Shaping a nanobody against a DUF7718 protein

The target is a bacterial DUF7718 domain-containing protein, and the sequence here may be just one domain of it. The binding site spans helices, strands and a connecting loop.

Target sequence: MRLQYETFVQDKWCAVVRYDNSHGYPHRDVLHPNGEEDKFPLRFADLNTFVLYAEQDMKDRWQWYKDRFLKEIKTP

The binder is a 122-residue nanobody (VHH), numbered sequentially along its chain, as is the target.

Starting sequence: QVQLVETGGGLVQAGGSLRLSCAASGNTSGIYTMGWYRQAPGKQRELVAAIFDNGVLDYADSVQGRFTISRDNAKNAVYLQMNSLTPEDTAVYFCNAQSFDFERRGYIDDYWGQGTQVTVSS

Predicted complex (target, then binder):
Amino acid sequence: MRLQYETFVQDKWCAVVRYDNSHGYPHRDVLHPNGEEDKFPLRFADLNTFVLYAEQDMKDRWQWYKDRFLKEIKTP
Amino acid sequence: QVQLVETGGGLVQAGGSLRLSCAASGNTSGIYTMGWYRQAPGKQRELVAAIFDNGVLDYADSVQGRFTISRDNAKNAVYLQMNSLTPEDTAVYFCNAQSFDFERRGYIDDYWGQGTQVTVSS
Repeated sequence: MRLQYETFVQDKWCAVVRYDNSHGYPHRDVLHPNGEEDKFPLRFADLNTFVLYAEQDMKDRWQWYKDRFLKEIKTP
Repeated sequence: QVQLVETGGGLVQAGGSLRLSCAASGNTSGIYTMGWYRQAPGKQRELVAAIFDNGVLDYADSVQGRFTISRDNAKNAVYLQMNSLTPEDTAVYFCNAQSFDFERRGYIDDYWGQGTQVTVSS
């Protein structure tokens, strides 16, 4: 599973936050305008619950992730 | 730092119930999940149930339908109601909280309670 939120800024689509289990474990990646990533391993007993959590988190928090990303552009 | 204080373990006959409690104190603002793990002798610690900051609930298959995790936000506390207990549930139960580490980017801090013994007799 991979769920990624992108925002359009400076004439391009930029990844802002990602939920992914491609390395054999669930994780949240926080992406920054400077190209750095913060990876947060997450633990779930049921991978279906990870999917539900990721979808709900995006629904609830996408504006917060967007605002954080844009603030980092304005205050390098 | 987060401190976890847990209560509620004990001895119970098969078919019985117990309720575990865990309260978090300290700098709780970064906590995104709280939950319960357990470890039986000779086995690895396993996740039993967790509740996330957005209310999503996660349960191990072995406890689904028998255990219920819940949260009291005013007290920063989580509870595990354990019903229909069997000897296979015998283990030390640990409260866990995971929190973002704002000083070490990319790191998650784990906080653990002292553990409480749950013993289910046949």

All structures and outcomes here come from computation, not from experiment. At each step, a script mutates the best design so far, called the template. Mutations are always in the nanobody, and target residues are marked as such.

1. Problem: Is L57A+F100I predicted to out-bind the template? Solution: No, it falls short, with no reliable pose. In the template, L57 in CDR2 only grazes target T49, while F100 in CDR3 rests on target R28 and F40. Isoleucine lacks that flat ring, but either mutation could be responsible.

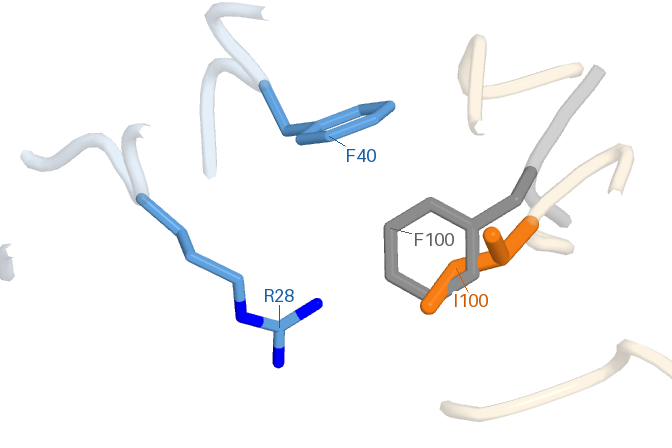
F100I overlaid on the template's pose near target R28 and F40, with the old side chain gray, the new one orange and target residues blue. The close-ups each come from a single predicted structure, whose polar contacts are dashed; the description keeps to bonds found in a majority of the models.

2. Problem: D53L+Q98R would impair recognition of the target. True? Solution: True, predicted recognition suffers badly, and the pose is uncertain. Leucine cannot keep the salt bridge from CDR2's D53 to target R61. Q98 in CDR3 lies against target R43, so arginine there may bring like charges together.

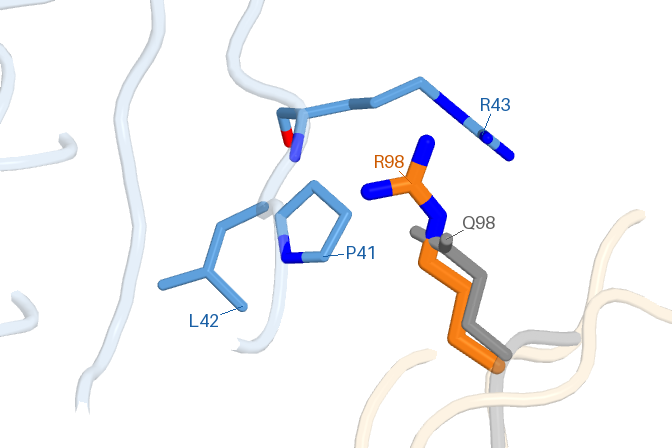
Q98R overlaid on the template's pose, with target P41, L42 and R43.

3. Problem: Does D110N bring about stronger predicted binding? Solution: No, binding weakens. D110 in CDR3 forms a salt bridge with target R43, whereas neutral asparagine finds no lasting partner. Framework Y37 loses its hydrogen bond to that arginine too. New contacts, from binder F102 to target W64 and binder R105 to target E72, do not compensate, suggesting that the charge matters.

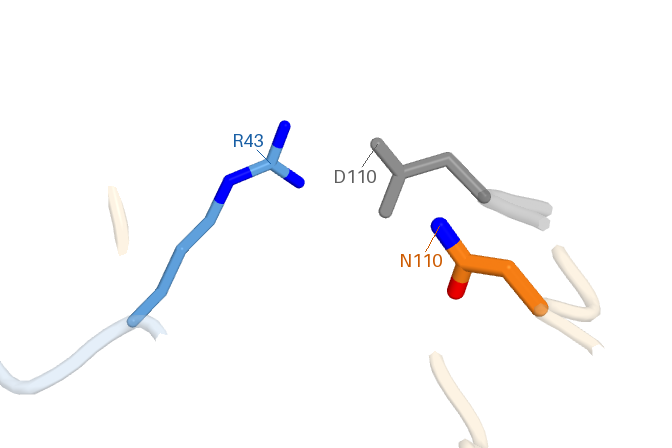
D110N beside target R43.

4. Problem: Is V56D+Y59S worth pursuing for binding? Solution: No, it is predicted to bind far worse, and cannot be placed with confidence. Within CDR2, V56 sits against target Y53, while Y59 just brushes target A45 and D46. Pressing a charge against an aromatic ring is plausibly costly, though serine may share the blame.

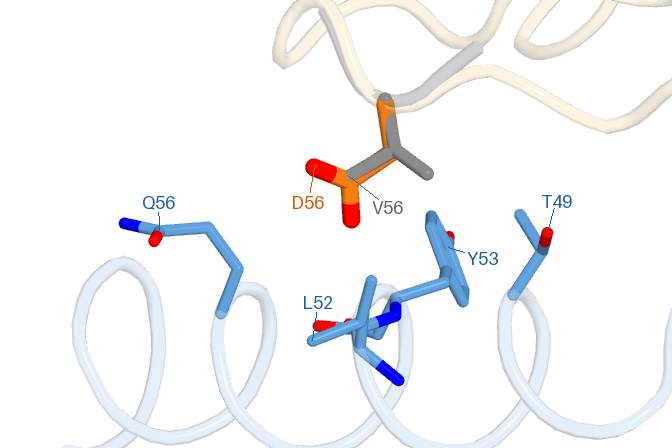
V56D overlaid on the template's pose, with target T49, L52, Y53 and Q56.

5. Problem: Where does V56W+Y107R stand relative to the template in predicted binding? Solution: Behind it, without a trustworthy pose. Tryptophan may be too bulky for valine's place against target Y53. Y107 in CDR3 has only a glancing contact with target F40, and the effect of arginine there cannot be separated out.

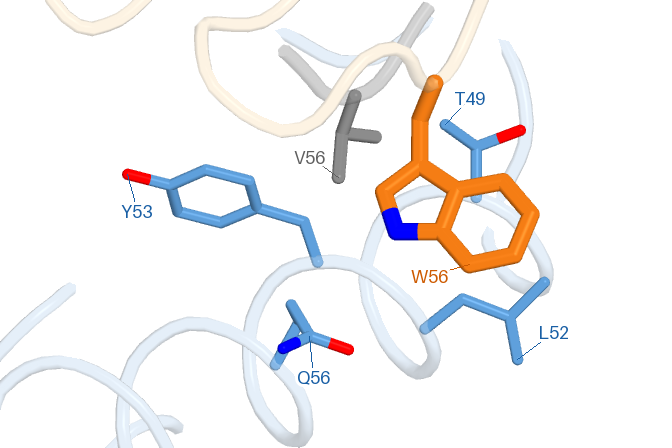
V56W among target T49, L52, Y53 and Q56.

6. Problem: Can F52Y out-bind the template in the model? Solution: No, it falls short, and its placement is doubtful. F52 in CDR2 nestles against target F44 and Y53. Tyrosine adds only a hydroxyl, so this aromatic patch may lack the room or the hydrogen-bond partner for one.

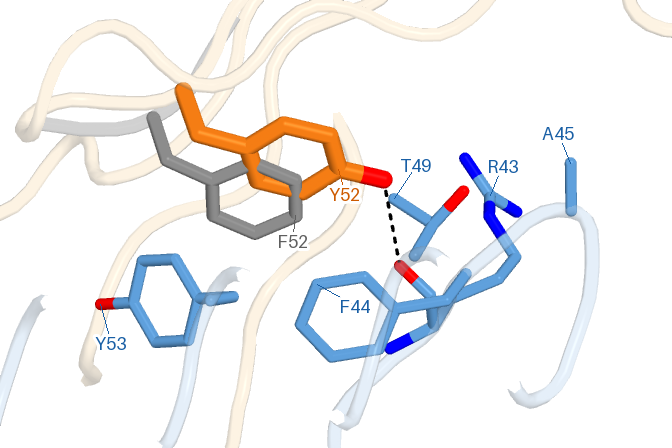
F52Y with target R43, F44, A45, T49 and Y53.

7. Problem: V56I would impair recognition of the target. True? Solution: Not true; predicted recognition stays steady. Isoleucine leans on target Y53 just as valine does. A slightly larger branched hydrophobe seems acceptable but offers no advantage, so the template keeps valine.

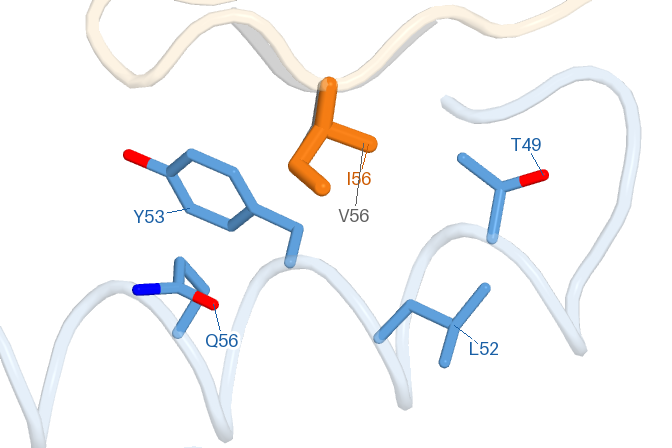
V56I near target T49, L52, Y53 and Q56.

8. Problem: Does D58H+R105Y strengthen predicted binding? Solution: No, binding weakens, and no dependable pose emerges. D58 in CDR2 hydrogen-bonds to target T49 and the backbone of target A45 and D46. R105 in CDR3 contacts target H32 and forms salt bridges with target E36 and D38. Both mutations swap a well-matched charge for a ring, so either could hurt.

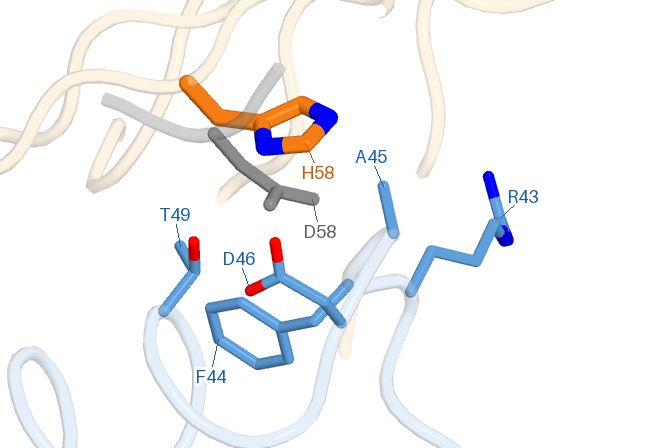
D58H with target R43, F44, A45, D46 and T49.

9. Problem: Is Y107H worth pursuing for binding? Solution: Yes, it is predicted to bind better, and it becomes the template. Histidine, like tyrosine, hardly reaches target F40, so its own contact does not explain the gain. Binder F102, however, now settles onto target W64 and Y65. The smaller ring may let CDR3 seat itself differently.

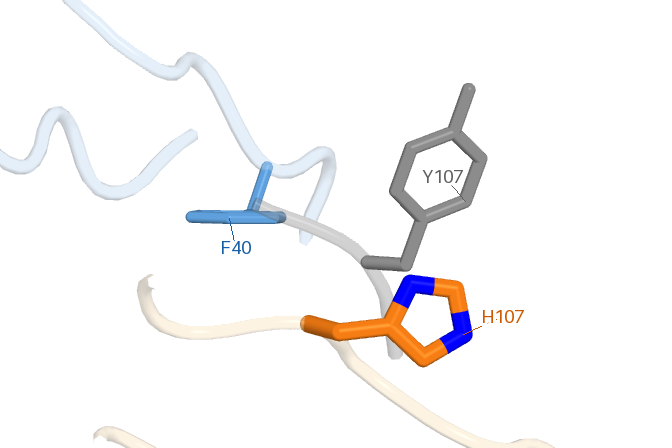
Y107H near target F40, with the old binder overlaid on the new pose.

10. Problem: Where does D58Q stand against the template in predicted binding? Solution: Far behind. Glutamine still hydrogen-bonds to target D46 and T49, but gives up aspartate's backbone bonds and its contact with target F44. Framework L47 leaves target F44 and A45, and binder Y37 loses its bond to target R43. Despite fresh CDR2 contacts with target T49 and Y53, the longer side chain appears to push the framework away.

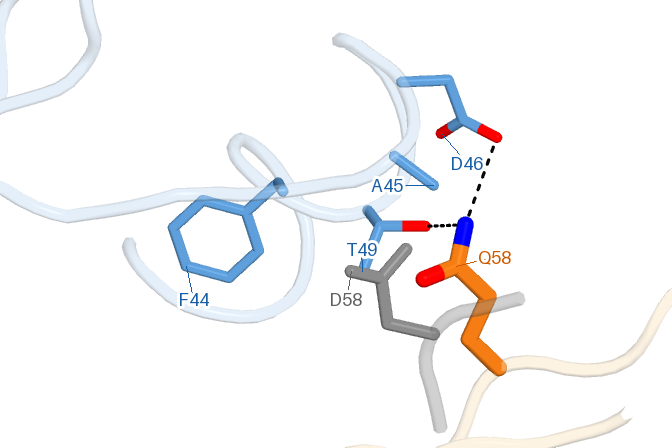
D58Q beside target F44, A45, D46 and T49.

11. Problem: Is N96A expected to out-bind the template? Solution: No, it falls short. N96 in CDR3 hydrogen-bonds to target R43, which alanine cannot do. Other CDR3 residues pick up contacts with target R28, F40 and R61, but these apparently do not cover the loss.

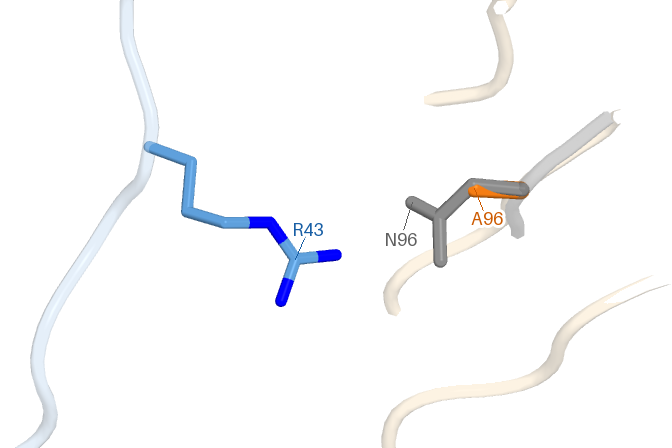
N96A beside target R43.

12. Problem: F100Y would impair recognition of the target. True? Solution: Not true; predicted recognition holds level, and the template stays. Tyrosine keeps the packing on target R28 and F40 and adds a hydrogen bond to the arginine. Meanwhile binder F102 slips off target W64 and Y65, so gains and losses may cancel.

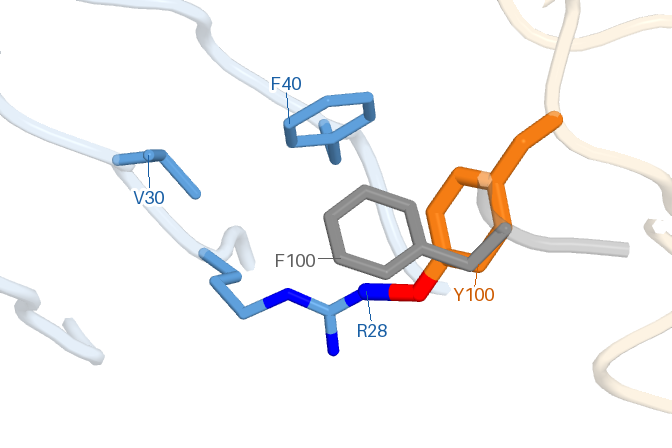
F100Y with target R28, V30 and F40.

13. Problem: Does Y32F bring about stronger predicted binding? Solution: Yes, stronger binding results, and the mutation is carried forward. In the current template, Y32 in CDR1 only skims target L42 and Y53, whereas phenylalanine sits firmly on that leucine. Dropping the hydroxyl probably suits this nonpolar neighbor.

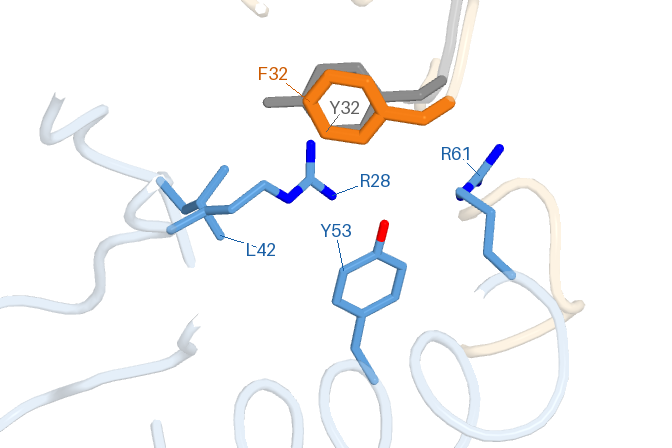
Y32F among target R28, L42, Y53 and R61.

14. Problem: Is D53E+R105L worth pursuing for binding? Solution: No, it is predicted to bind worse. Glutamate keeps the salt bridge to target R61 and adds a hydrogen bond to target Y53, but approaches the like-charged target D57. Leucine forfeits arginine's salt bridges to target E36 and D38 and makes only faint contacts. Either electrostatic change could account for the decline.

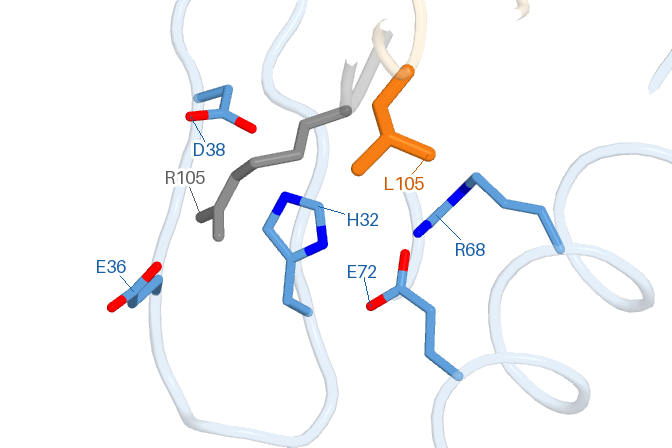
R105L with target H32, E36, D38, R68 and E72.

15. Problem: Where does D58E+F102G stand relative to the template in predicted binding? Solution: Far behind. Glutamate preserves the backbone hydrogen bonds to target A45 and D46 but loses the bond to target T49. As with D58Q, binder L47 lifts off target F44 and A45. Glycine also removes the CDR3 ring that covers target W64 and Y65, so both mutations are suspects.

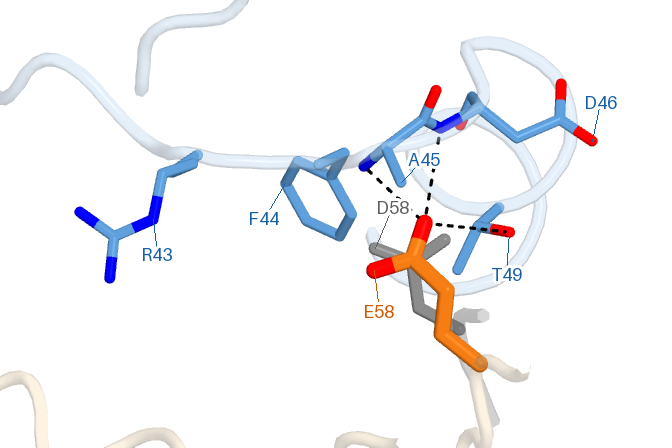
D58E with target R43, F44, A45, D46 and T49.

16. Problem: Can I108K out-bind the template in the model? Solution: No, it ties, and is not kept. Lysine's hydrocarbon stem can stand in for CDR3's I108 against target F40. It adds a hydrogen bond to the backbone of target P41, with no evident net benefit.

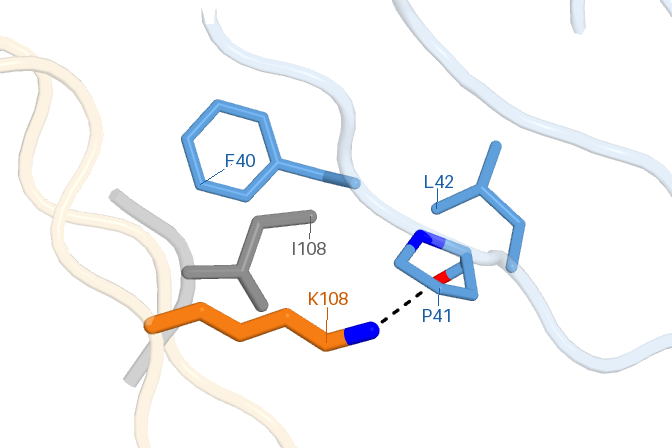
I108K beside target F40, P41 and L42.

17. Problem: F100E+H107K would impair recognition of the target. True? Solution: Not true; predicted recognition improves, and this variant becomes the template. Where phenylalanine leans on target R28, glutamate forms salt bridges with both target R28 and R61. Lysine touches target F40 more lightly than histidine now does. Binder D53 loses its bridge to target R61, binder N96 loses its bond to target R43, and framework D61 nears the like-charged target D46. The new charge pairing is a plausible explanation, but neither mutation is tested alone.

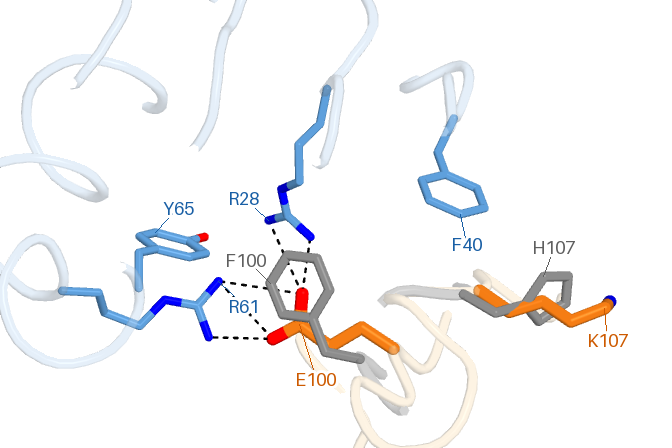
F100E+H107K with target R28, F40, R61 and Y65.

18. Problem: Does F102L bring about stronger predicted binding? Solution: No, binding weakens sharply. In this template, F102 fits against target V30, W64, Y65 and R68, while leucine reaches only the tryptophan. Being hydrophobic is apparently not enough, and the broad aromatic ring seems needed to fill the space.

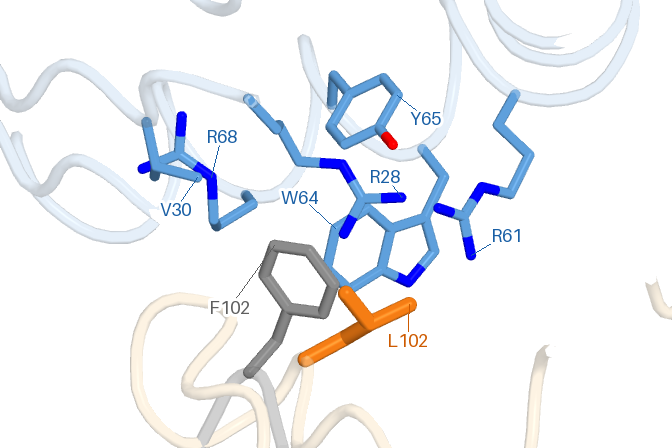
F102L among target R28, V30, R61, W64, Y65 and R68.

19. Problem: Is F32H+D58E worth pursuing for binding? Solution: No, it is predicted to bind far worse, with no convincing pose. Histidine puts a polar ring where phenylalanine meets target L42. Glutamate again lengthens the side chain facing target A45, D46 and T49. Both may contribute.

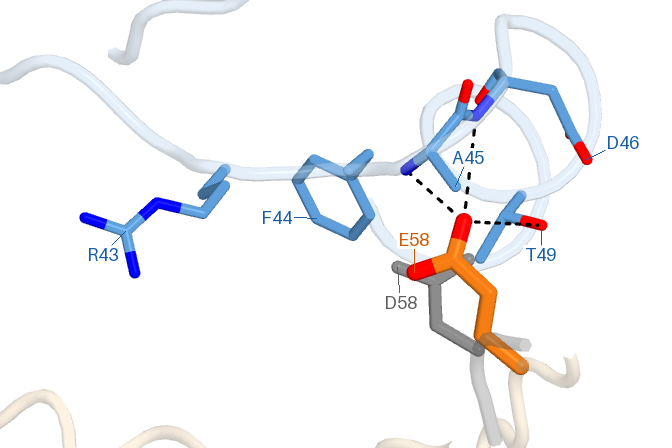
D58E near target R43, F44, A45, D46 and T49.

The best design overall comes from step 17 and differs from the start by Y32F+F100E+Y107K. It is predicted to bind far better than the starting nanobody, with a confidently modelled interface.

Final sequence: QVQLVETGGGLVQAGGSLRLSCAASGNTSGIFTMGWYRQAPGKQRELVAAIFDNGVLDYADSVQGRFTISRDNAKNAVYLQMNSLTPEDTAVYFCNAQSEDFERRGKIDDYWGQGTQVTVSS

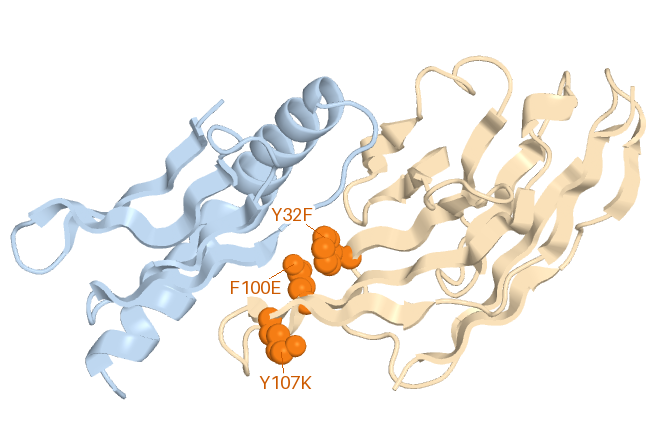
The final complex, with the target pale blue, the binder pale orange and side chains that differ from the start as orange spheres.

So what does this target want? The predictions favor phenylalanine at three binder positions: 32 against target L42, 52 against target F44 and Y53, and 102 against target V30, W64, Y65 and R68. Valine or isoleucine suits binder position 56. The short aspartate at binder position 58 fits target A45, D46 and T49 while leaving framework L47 in contact.

They also favor complementary charges: binder D110 for target R43, binder R105 for target E36 and D38, and binder E100, introduced together with K107, for target R28 and R61. Binder position 108 accepts isoleucine or lysine.

In the nanobody, the predictions argue against hydroxyls on rings 32 and 52, longer side chains at 58, a smaller one at 102, and trimming N96 or neutralizing D110. Charge or great bulk at 56 and replacing R105 also look unfavorable, though those appear only in paired mutations.